Designing an antibody against a Microviridae nonstructural protein

How does an antibody cover a surface where oily side chains lie among charged ones? Burying the oily groups is generally favorable, but a charge stripped of water needs a partner in return. That was the problem posed by this site on a nonstructural protein from Microviridae sp.

The target had this sequence: MRLEIFSVFDIALGAFGRPMFLNSVGQAMRSFSDEVNRKSDDNNMYRHPEDFALFHCGTWVDDDGSFEVFDRPQRLTNAVDVLVKEN

The starting antibody Fv had these chains: VH: QVQLVQSGGEVKKPGASVKVSCKASGYTFTYSDYSWVRQAPGQGLEWMGWINPNSGFTNYEQKFQGRVTMTTDTSTGTAYMELRSLTSDDTAVYYCARDEELDYLSPSVRAMAVWGQGTTVTVSS VL: DIQLTQSPDSLAVSLGERATINCKSSQSLLHPSVGVNLLAWYQQKPGQPPKLLIYWASTRFSGVPDRFSGSGSGTDFTLTISSLQAEDVAVYYCQQGFLSPRTFGGGTKVDIK

Modelled complex:
Amino acid sequence: MRLEIFSVFDIALGAFGRPMFLNSVGQAMRSFSDEVNRKSDDNNMYRHPEDFALFHCGTWVDDDGSFEVFDRPQRLTNAVDVLVKEN
Amino acid sequence: QVQLVQSGGEVKKPGASVKVSCKASGYTFTYSDYSWVRQAPGQGLEWMGWINPNSGFTNYEQKFQGRVTMTTDTSTGTAYMELRSLTSDDTAVYYCARDEELDYLSPSVRAMAVWGQGTTVTVSS
Amino acid sequence: DIQLTQSPDSLAVSLGERATINCKSSQSLLHPSVGVNLLAWYQQKPGQPPKLLIYWASTRFSGVPDRFSGSGSGTDFTLTISSLQAEDVAVYYCQQGFLSPRTFGGGTKVDIK
């Protein structure tokens, strides 16, 4: 089994969040978009989307417990680009 | 040397489609987003959309939504833009451009430092 | 969508004199957490693709002569050519990258008087 590794970078904090292990880039993109669009006063990705981006960091392989990481995290999208505009 | 080399000019009839290619060289293809910009004769620049080669995510300007498809082929380092249902209003020079990325953790610069030479598409009846 | 209004549409300036081009945005282009404005300036000569001059409103791109400078913040931005040269005859565009869709100003044609 192979899991893809993702993290959200918060530029206001200058830090990546906890890594997420998901089955695909597509799953990560959907999960990220859903969270960005969750309208709540406690959701900083909705309130300040200019500060957040989703990155793909590498792959985890359960056969030998190894991590296959990129030379650097690869940007997949910015929160501003997945925010649904209201009428 | 960082370059974007586009496919040659095309003459099309109304209702046809056109697919323009943009071959990147001189750096890692997946490190940037790719934008497409067009310019009608004597007119200003018009942004059409962009694609992220890592996710395949696209963002299209509303007027092109439903008529444009942007894709990439990471094995060849090539971006593509296809515009369907052409009219004479689509006569323009079509540019591909790569975003400048100074630091992958900073806000996306969202400025296009590297441009292709342009592809002239003429739509005439 | 963010509208960018350039002024003037054209100007003629004597060689060695200052040229000033304005760009006004319909909303702020300031990234509050980083403190940069997501505005760029391009130069385009006939038959050529645009060339990037300025990004983040005031940072010169590599290889751009010192006579080009950008200023402004929020909604009001200026490109200044401090001493116009013959090779500066071109059309100049501002562009915002704050929101999708990215948008360009209408352009300002600069000629020698």

All the structures and binding outcomes here were computed, not measured. Numbering runs sequentially along each chain, with no antibody scheme. Antibody residues are marked VH or VL, and unmarked residues belong to the target. Each step was made on the best design so far, the reference, and compared with it.

We began with Y to F at VH position 104 and H to F at VL position 31, and the design ranked far worse. In the third VH loop, the tyrosine had rested against F55, R72 and P73, while the histidine in the first VL loop had hydrogen bonded to the backbone of E50. Both substitutions kept a ring and removed its polar groups. The variant could not be placed reliably on the target, so there were no new contacts to explain the loss.

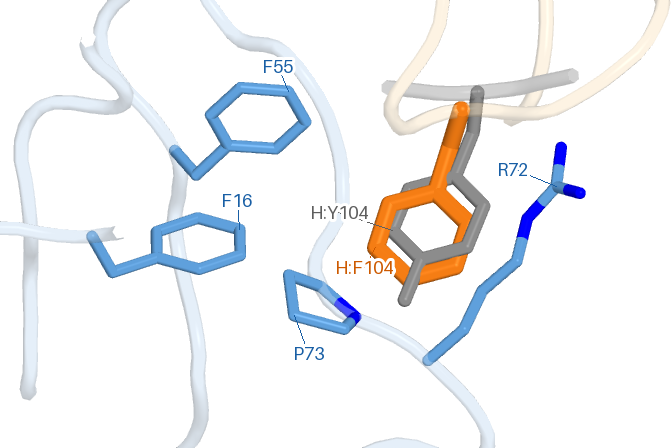
Y to F at VH position 104, with the old side chain gray, the new one orange, and target residues F16, F55, R72 and P73 blue. The close-ups each come from a single predicted structure, whose polar contacts are dashed; a bond that most other predictions lack is treated as absent in the text.

The second step combined S to G at VH position 55, Y to R at VH position 104, L to V at VH position 105 and S to G at VL position 33. It too ranked far worse, with no dependable pose. The serines had bonded to the L76 backbone and to D51, respectively, and VH L105 had lain against F9, F16 and F55. A charge and a shorter side chain may have suited that aromatic patch poorly.

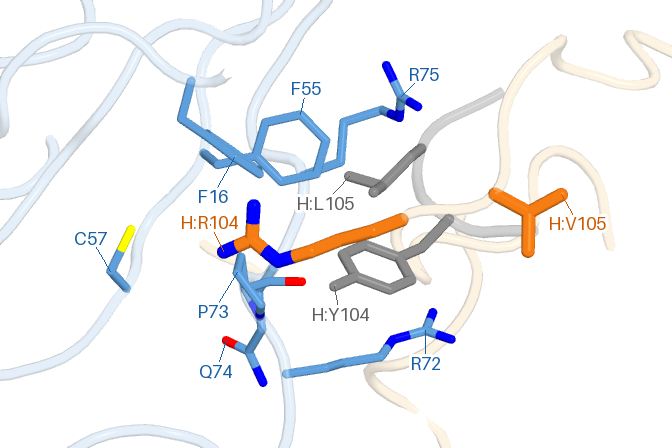
Y to R at VH position 104 and L to V at VH position 105, laid onto the earlier pose near F16, F55, R72 and R75.

Next came L to T at VH position 105 with S to Y at VL position 100, which ranked worse. Threonine still reached F9 but let go of F16 and F55, as one might expect of a smaller, more polar residue. The tyrosine leaned on D81 without the hydrogen bonds that VL S100 had made to D81 and K85. Either loss could have mattered.

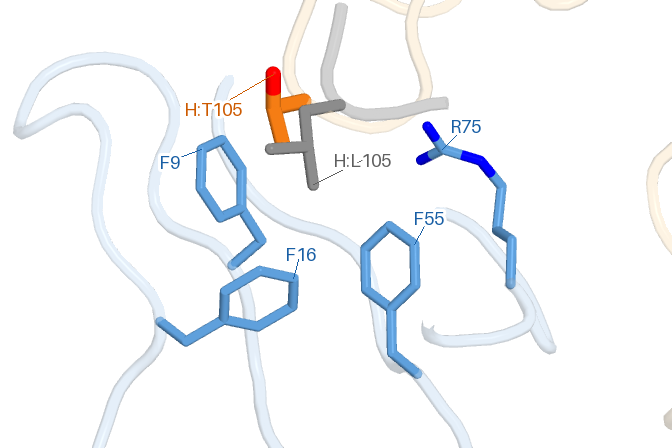
L to T at VH position 105, beside F9, F16, F55 and R75.

With Y to Q at VH position 31 and N to Q at VH position 54, the design again ranked worse. VH Q31 gave up the tyrosine's contact with R72, and VH Q54 bonded to Q74 instead of the R75 backbone. Next door, VH S55 lost its hold on M29 and the L76 backbone, suggesting that the longer amide had disturbed a closely fitted loop.

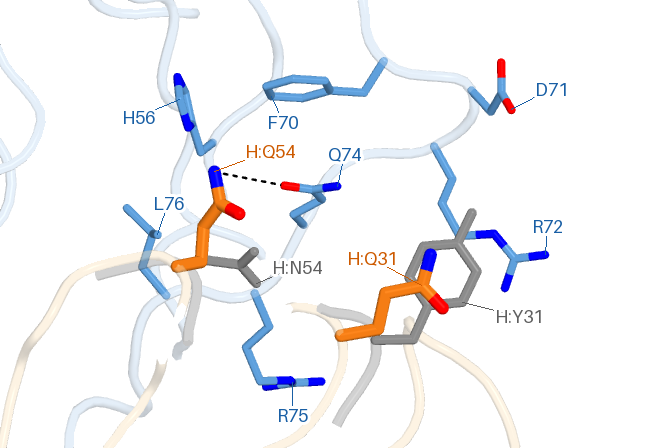
N to Q at VH position 54 and Y to Q at VH position 31, near R72, Q74, R75 and L76.

The fifth step paired W to F at VH position 50 with S to R at VL position 33. It ranked far better and became the reference. The phenylalanine lay against D81 just as tryptophan had. Where serine had touched A12 and hydrogen bonded to D51, arginine also reached H48 and formed salt bridges with E50 and D51. A long cation beside those acids was a plausible source of the gain, though the substitutions were not separated, and VH S108 also picked up hydrogen bonds to R75 and N78.

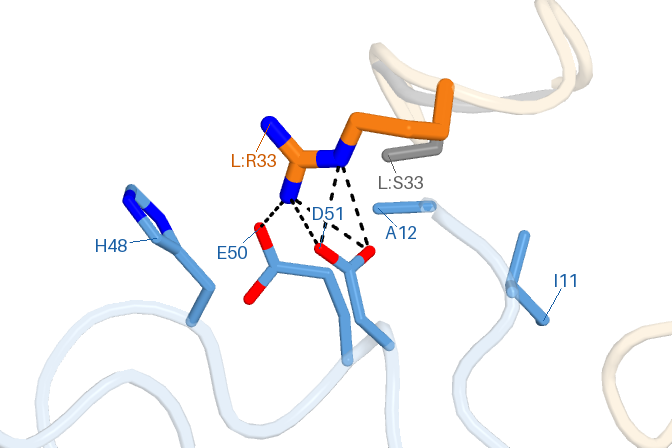
S to R at VL position 33, among A12, H48, E50 and D51.

On that background, Y to H at VH position 31 with E to L at VH position 101 ranked worse. Histidine stayed against R72. The glutamate had only grazed R72, and leucine found no lasting contact. Removing a negative charge near an arginine may have hurt, as may the accompanying loss of the VH S108 hydrogen bonds and of the contact between VL V34 and I11.

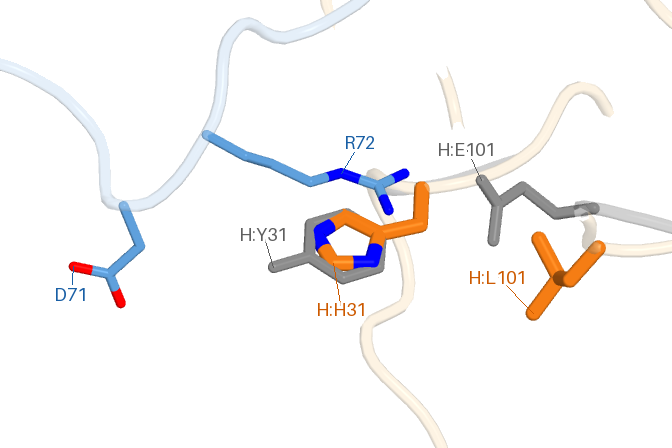
Y to H at VH position 31 and E to L at VH position 101, with D71 and R72.

The seventh step brought F to L at VH position 57, N to W at VH position 59, S to P at VH position 108 and H to A at VL position 31. This ranked better, and all four were carried forward. Leucine kept M29 but released D81 and V82, while tryptophan lay across D81 and K85, replacing a hydrogen bond to the D81 backbone. Proline exchanged the serine's hydrogen bonds for contact with I11, and alanine touched E50 without bonding to it. Meanwhile VL R33 moved a salt bridge from E50 to D10. New packing seemed to outweigh the lost hydrogen bonds, but no single substitution could claim the credit.

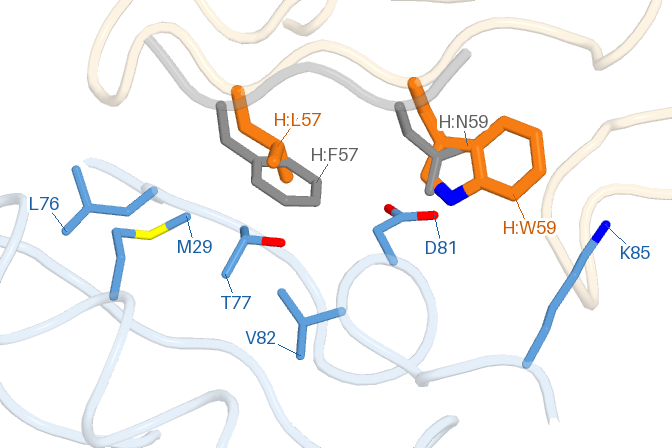
F to L at VH position 57 and N to W at VH position 59, near M29, D81, V82 and K85.

Then F to W at VH position 50 and R to S at VL position 33 restored the original pair, and the result ranked far worse. Serine managed only a hydrogen bond to D51, where arginine had bridged D10 and D51 and touched A12 and H48. VH W50 still met D81, but VH W59 no longer did, perhaps through crowding. The pair evidently still mattered in its new surroundings.

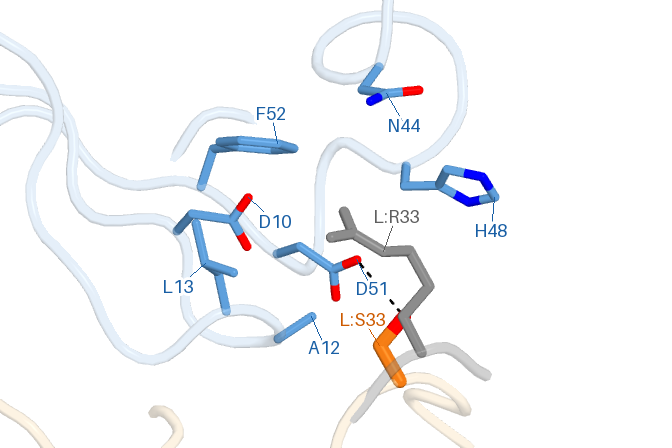
R to S at VL position 33, with D10, A12, H48 and D51.

The ninth step made S to R at VH position 55, Y to F at VH position 104, R to G at VL position 33 and F to L at VL position 98. It ranked far worse, and no trustworthy pose emerged. Glycine could not have kept the arginine's salt bridges, but the contacts of VH S55 with M29 and L76, VH Y104 with the aromatic patch and VL F98 with E50 were also at stake.

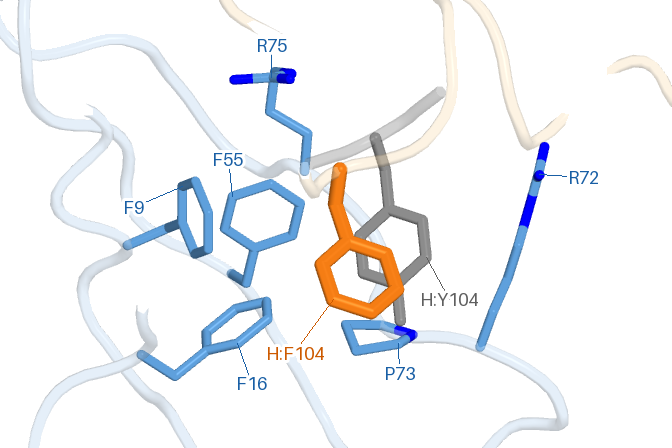
Y to F at VH position 104, shown with F9, F16, F55, R72 and P73.

S to R at VH position 55, now with L to P at VH position 57, also ranked far worse. Serine had fitted against M29 and L76 and bonded to the L76 backbone, whereas arginine merely brushed V25. Proline kept M29 and added T77. The arginine was probably too large for the serine's place, and proline may have constrained the loop as well.

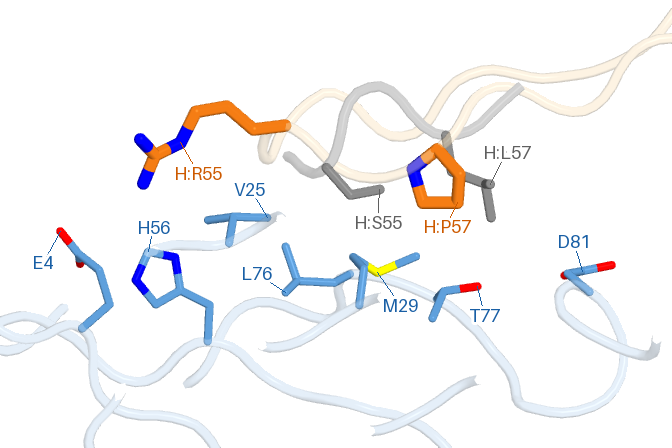
L to P at VH position 57 and S to R at VH position 55, near V25, M29, L76 and T77.

In the eleventh step, V to K at VL position 36 and L to Y at VL position 38 ranked better, giving a new reference. Neither position held a steady contact with the target before or after. Nearby, VL R33 gained a hydrogen bond to H48 and lost D10 and A12. The contacts did not explain the improvement, although an effect on the loop's shape was possible.

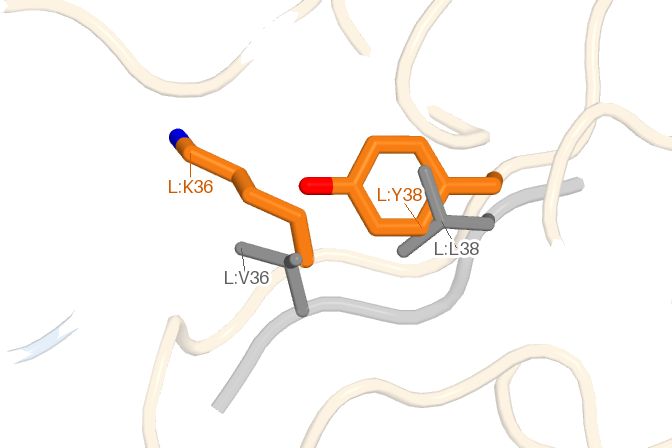
V to K at VL position 36 and L to Y at VL position 38, with no target residue close enough to draw.

From there, T to L at VH position 30, S to R at VH position 106, R to K at VH position 110 and V to P at VL position 34 together ranked far worse. Leucine lost the threonine's hydrogen bond to Q74, the new arginine found no partner, and proline kept I11 and D51 but not A12. Lysine preserved the charge of VH R110 yet lost its salt bridge to D81, which suggested that arginine's reach and shape counted.

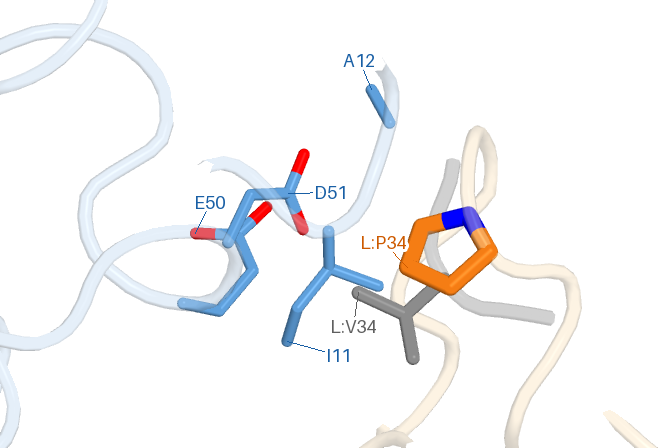
V to P at VL position 34, beside I11, A12, E50 and D51.

The thirteenth step, L to Q at VH position 57 with S to F at VL position 100, ranked far worse too. Glutamine kept M29 and even added hydrogen bonds to T77 and the D81 backbone. But phenylalanine put a ring against D81 where serine had offered a hydrogen bond, and VH F50 and VH W59 both came away from that residue. The added bonds apparently could not pay for this rearrangement.

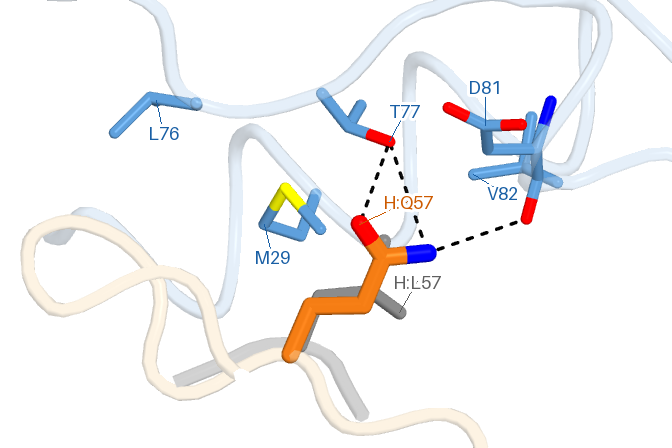
L to Q at VH position 57, with M29, T77, D81 and V82.

Another combination followed: Y to F at VH position 104, S to L at VH position 106, R to Q at VH position 110 and F to A at VL position 98. It ranked worse. VH F104 kept all the tyrosine's packing, so the hydroxyl was not required for a pose here, and VH L106 skimmed R75 as serine had. The likelier costs were the salt bridge from VH R110 to D81 and the contact of VL F98 with E50, both of which vanished.

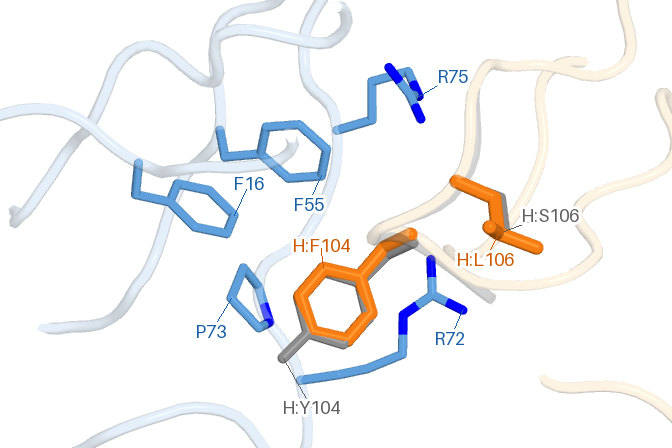
Y to F at VH position 104 and S to L at VH position 106, near F16, F55, R72, P73 and R75.

With S to D at VH position 55 and L to D at VL position 99, the design ranked far worse. VH D55 kept M29 but lost L76, including the backbone hydrogen bond, and VH N52 slipped off L76 too. VL D99 traded the leucine's contact with V80 for a salt bridge to K85. That bridge may have been poor compensation for placing charges where neutral side chains had met nonpolar ones.

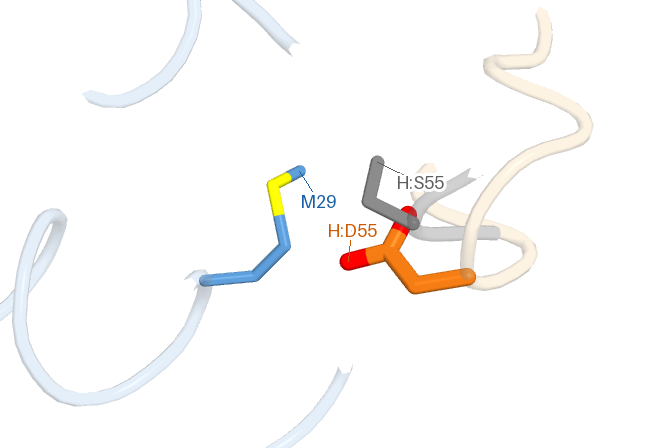
S to D at VH position 55 beside M29, with the old binder laid onto the new pose.

The best design overall was therefore the one from the eleventh step, which ranked far better than the start and had a confidently predicted interface. It carried F50, L57, W59 and P108 in VH, and A31, R33, K36 and Y38 in VL.

Its chains were: VH: QVQLVQSGGEVKKPGASVKVSCKASGYTFTYSDYSWVRQAPGQGLEWMGFINPNSGLTWYEQKFQGRVTMTTDTSTGTAYMELRSLTSDDTAVYYCARDEELDYLSPPVRAMAVWGQGTTVTVSS VL: DIQLTQSPDSLAVSLGERATINCKSSQSLLAPRVGKNYLAWYQQKPGQPPKLLIYWASTRFSGVPDRFSGSGSGTDFTLTISSLQAEDVAVYYCQQGFLSPRTFGGGTKVDIK

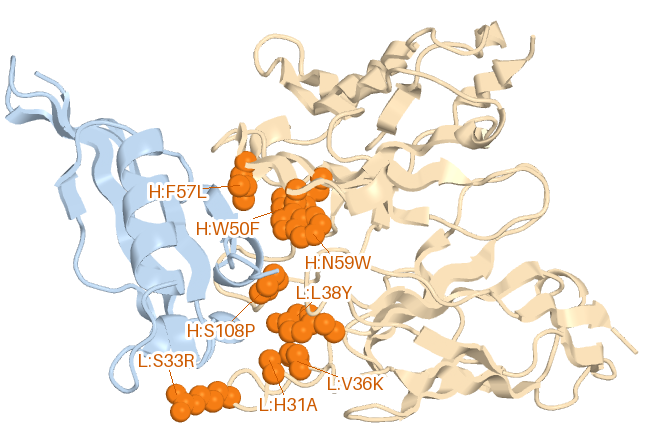
The whole final complex, with the target pale blue, the binder pale orange and the side chains that differ from the start as orange spheres.

So what did this target want? Since substitutions always came in groups, the preference at any one position remained an inference. The predictions favored an aromatic ring at VH position 104 and leucine at VH position 105 over F9, F16 and F55, with VH P107, VH P108 and VL V34 covering I11. Along Q74 to L76, they favored short, neutral hydrogen bonders, namely VH N52, VH N54 and VH S55, with VH L57 against M29.

The target's acids were best served by arginines, VL R33 near H48 and D51, and VH R110 paired with D81. Around D81, the predictions also favored the rings of VH F50 and VH W59 and the small hydroxyl side chain of VL S100, while VL K36 and VL Y38 seemed to help indirectly. They went against designs that put a charge at VH position 55, shortened VH L105, placed a ring at VL position 100 or replaced either arginine, even when a new hydrogen bond or salt bridge appeared in exchange.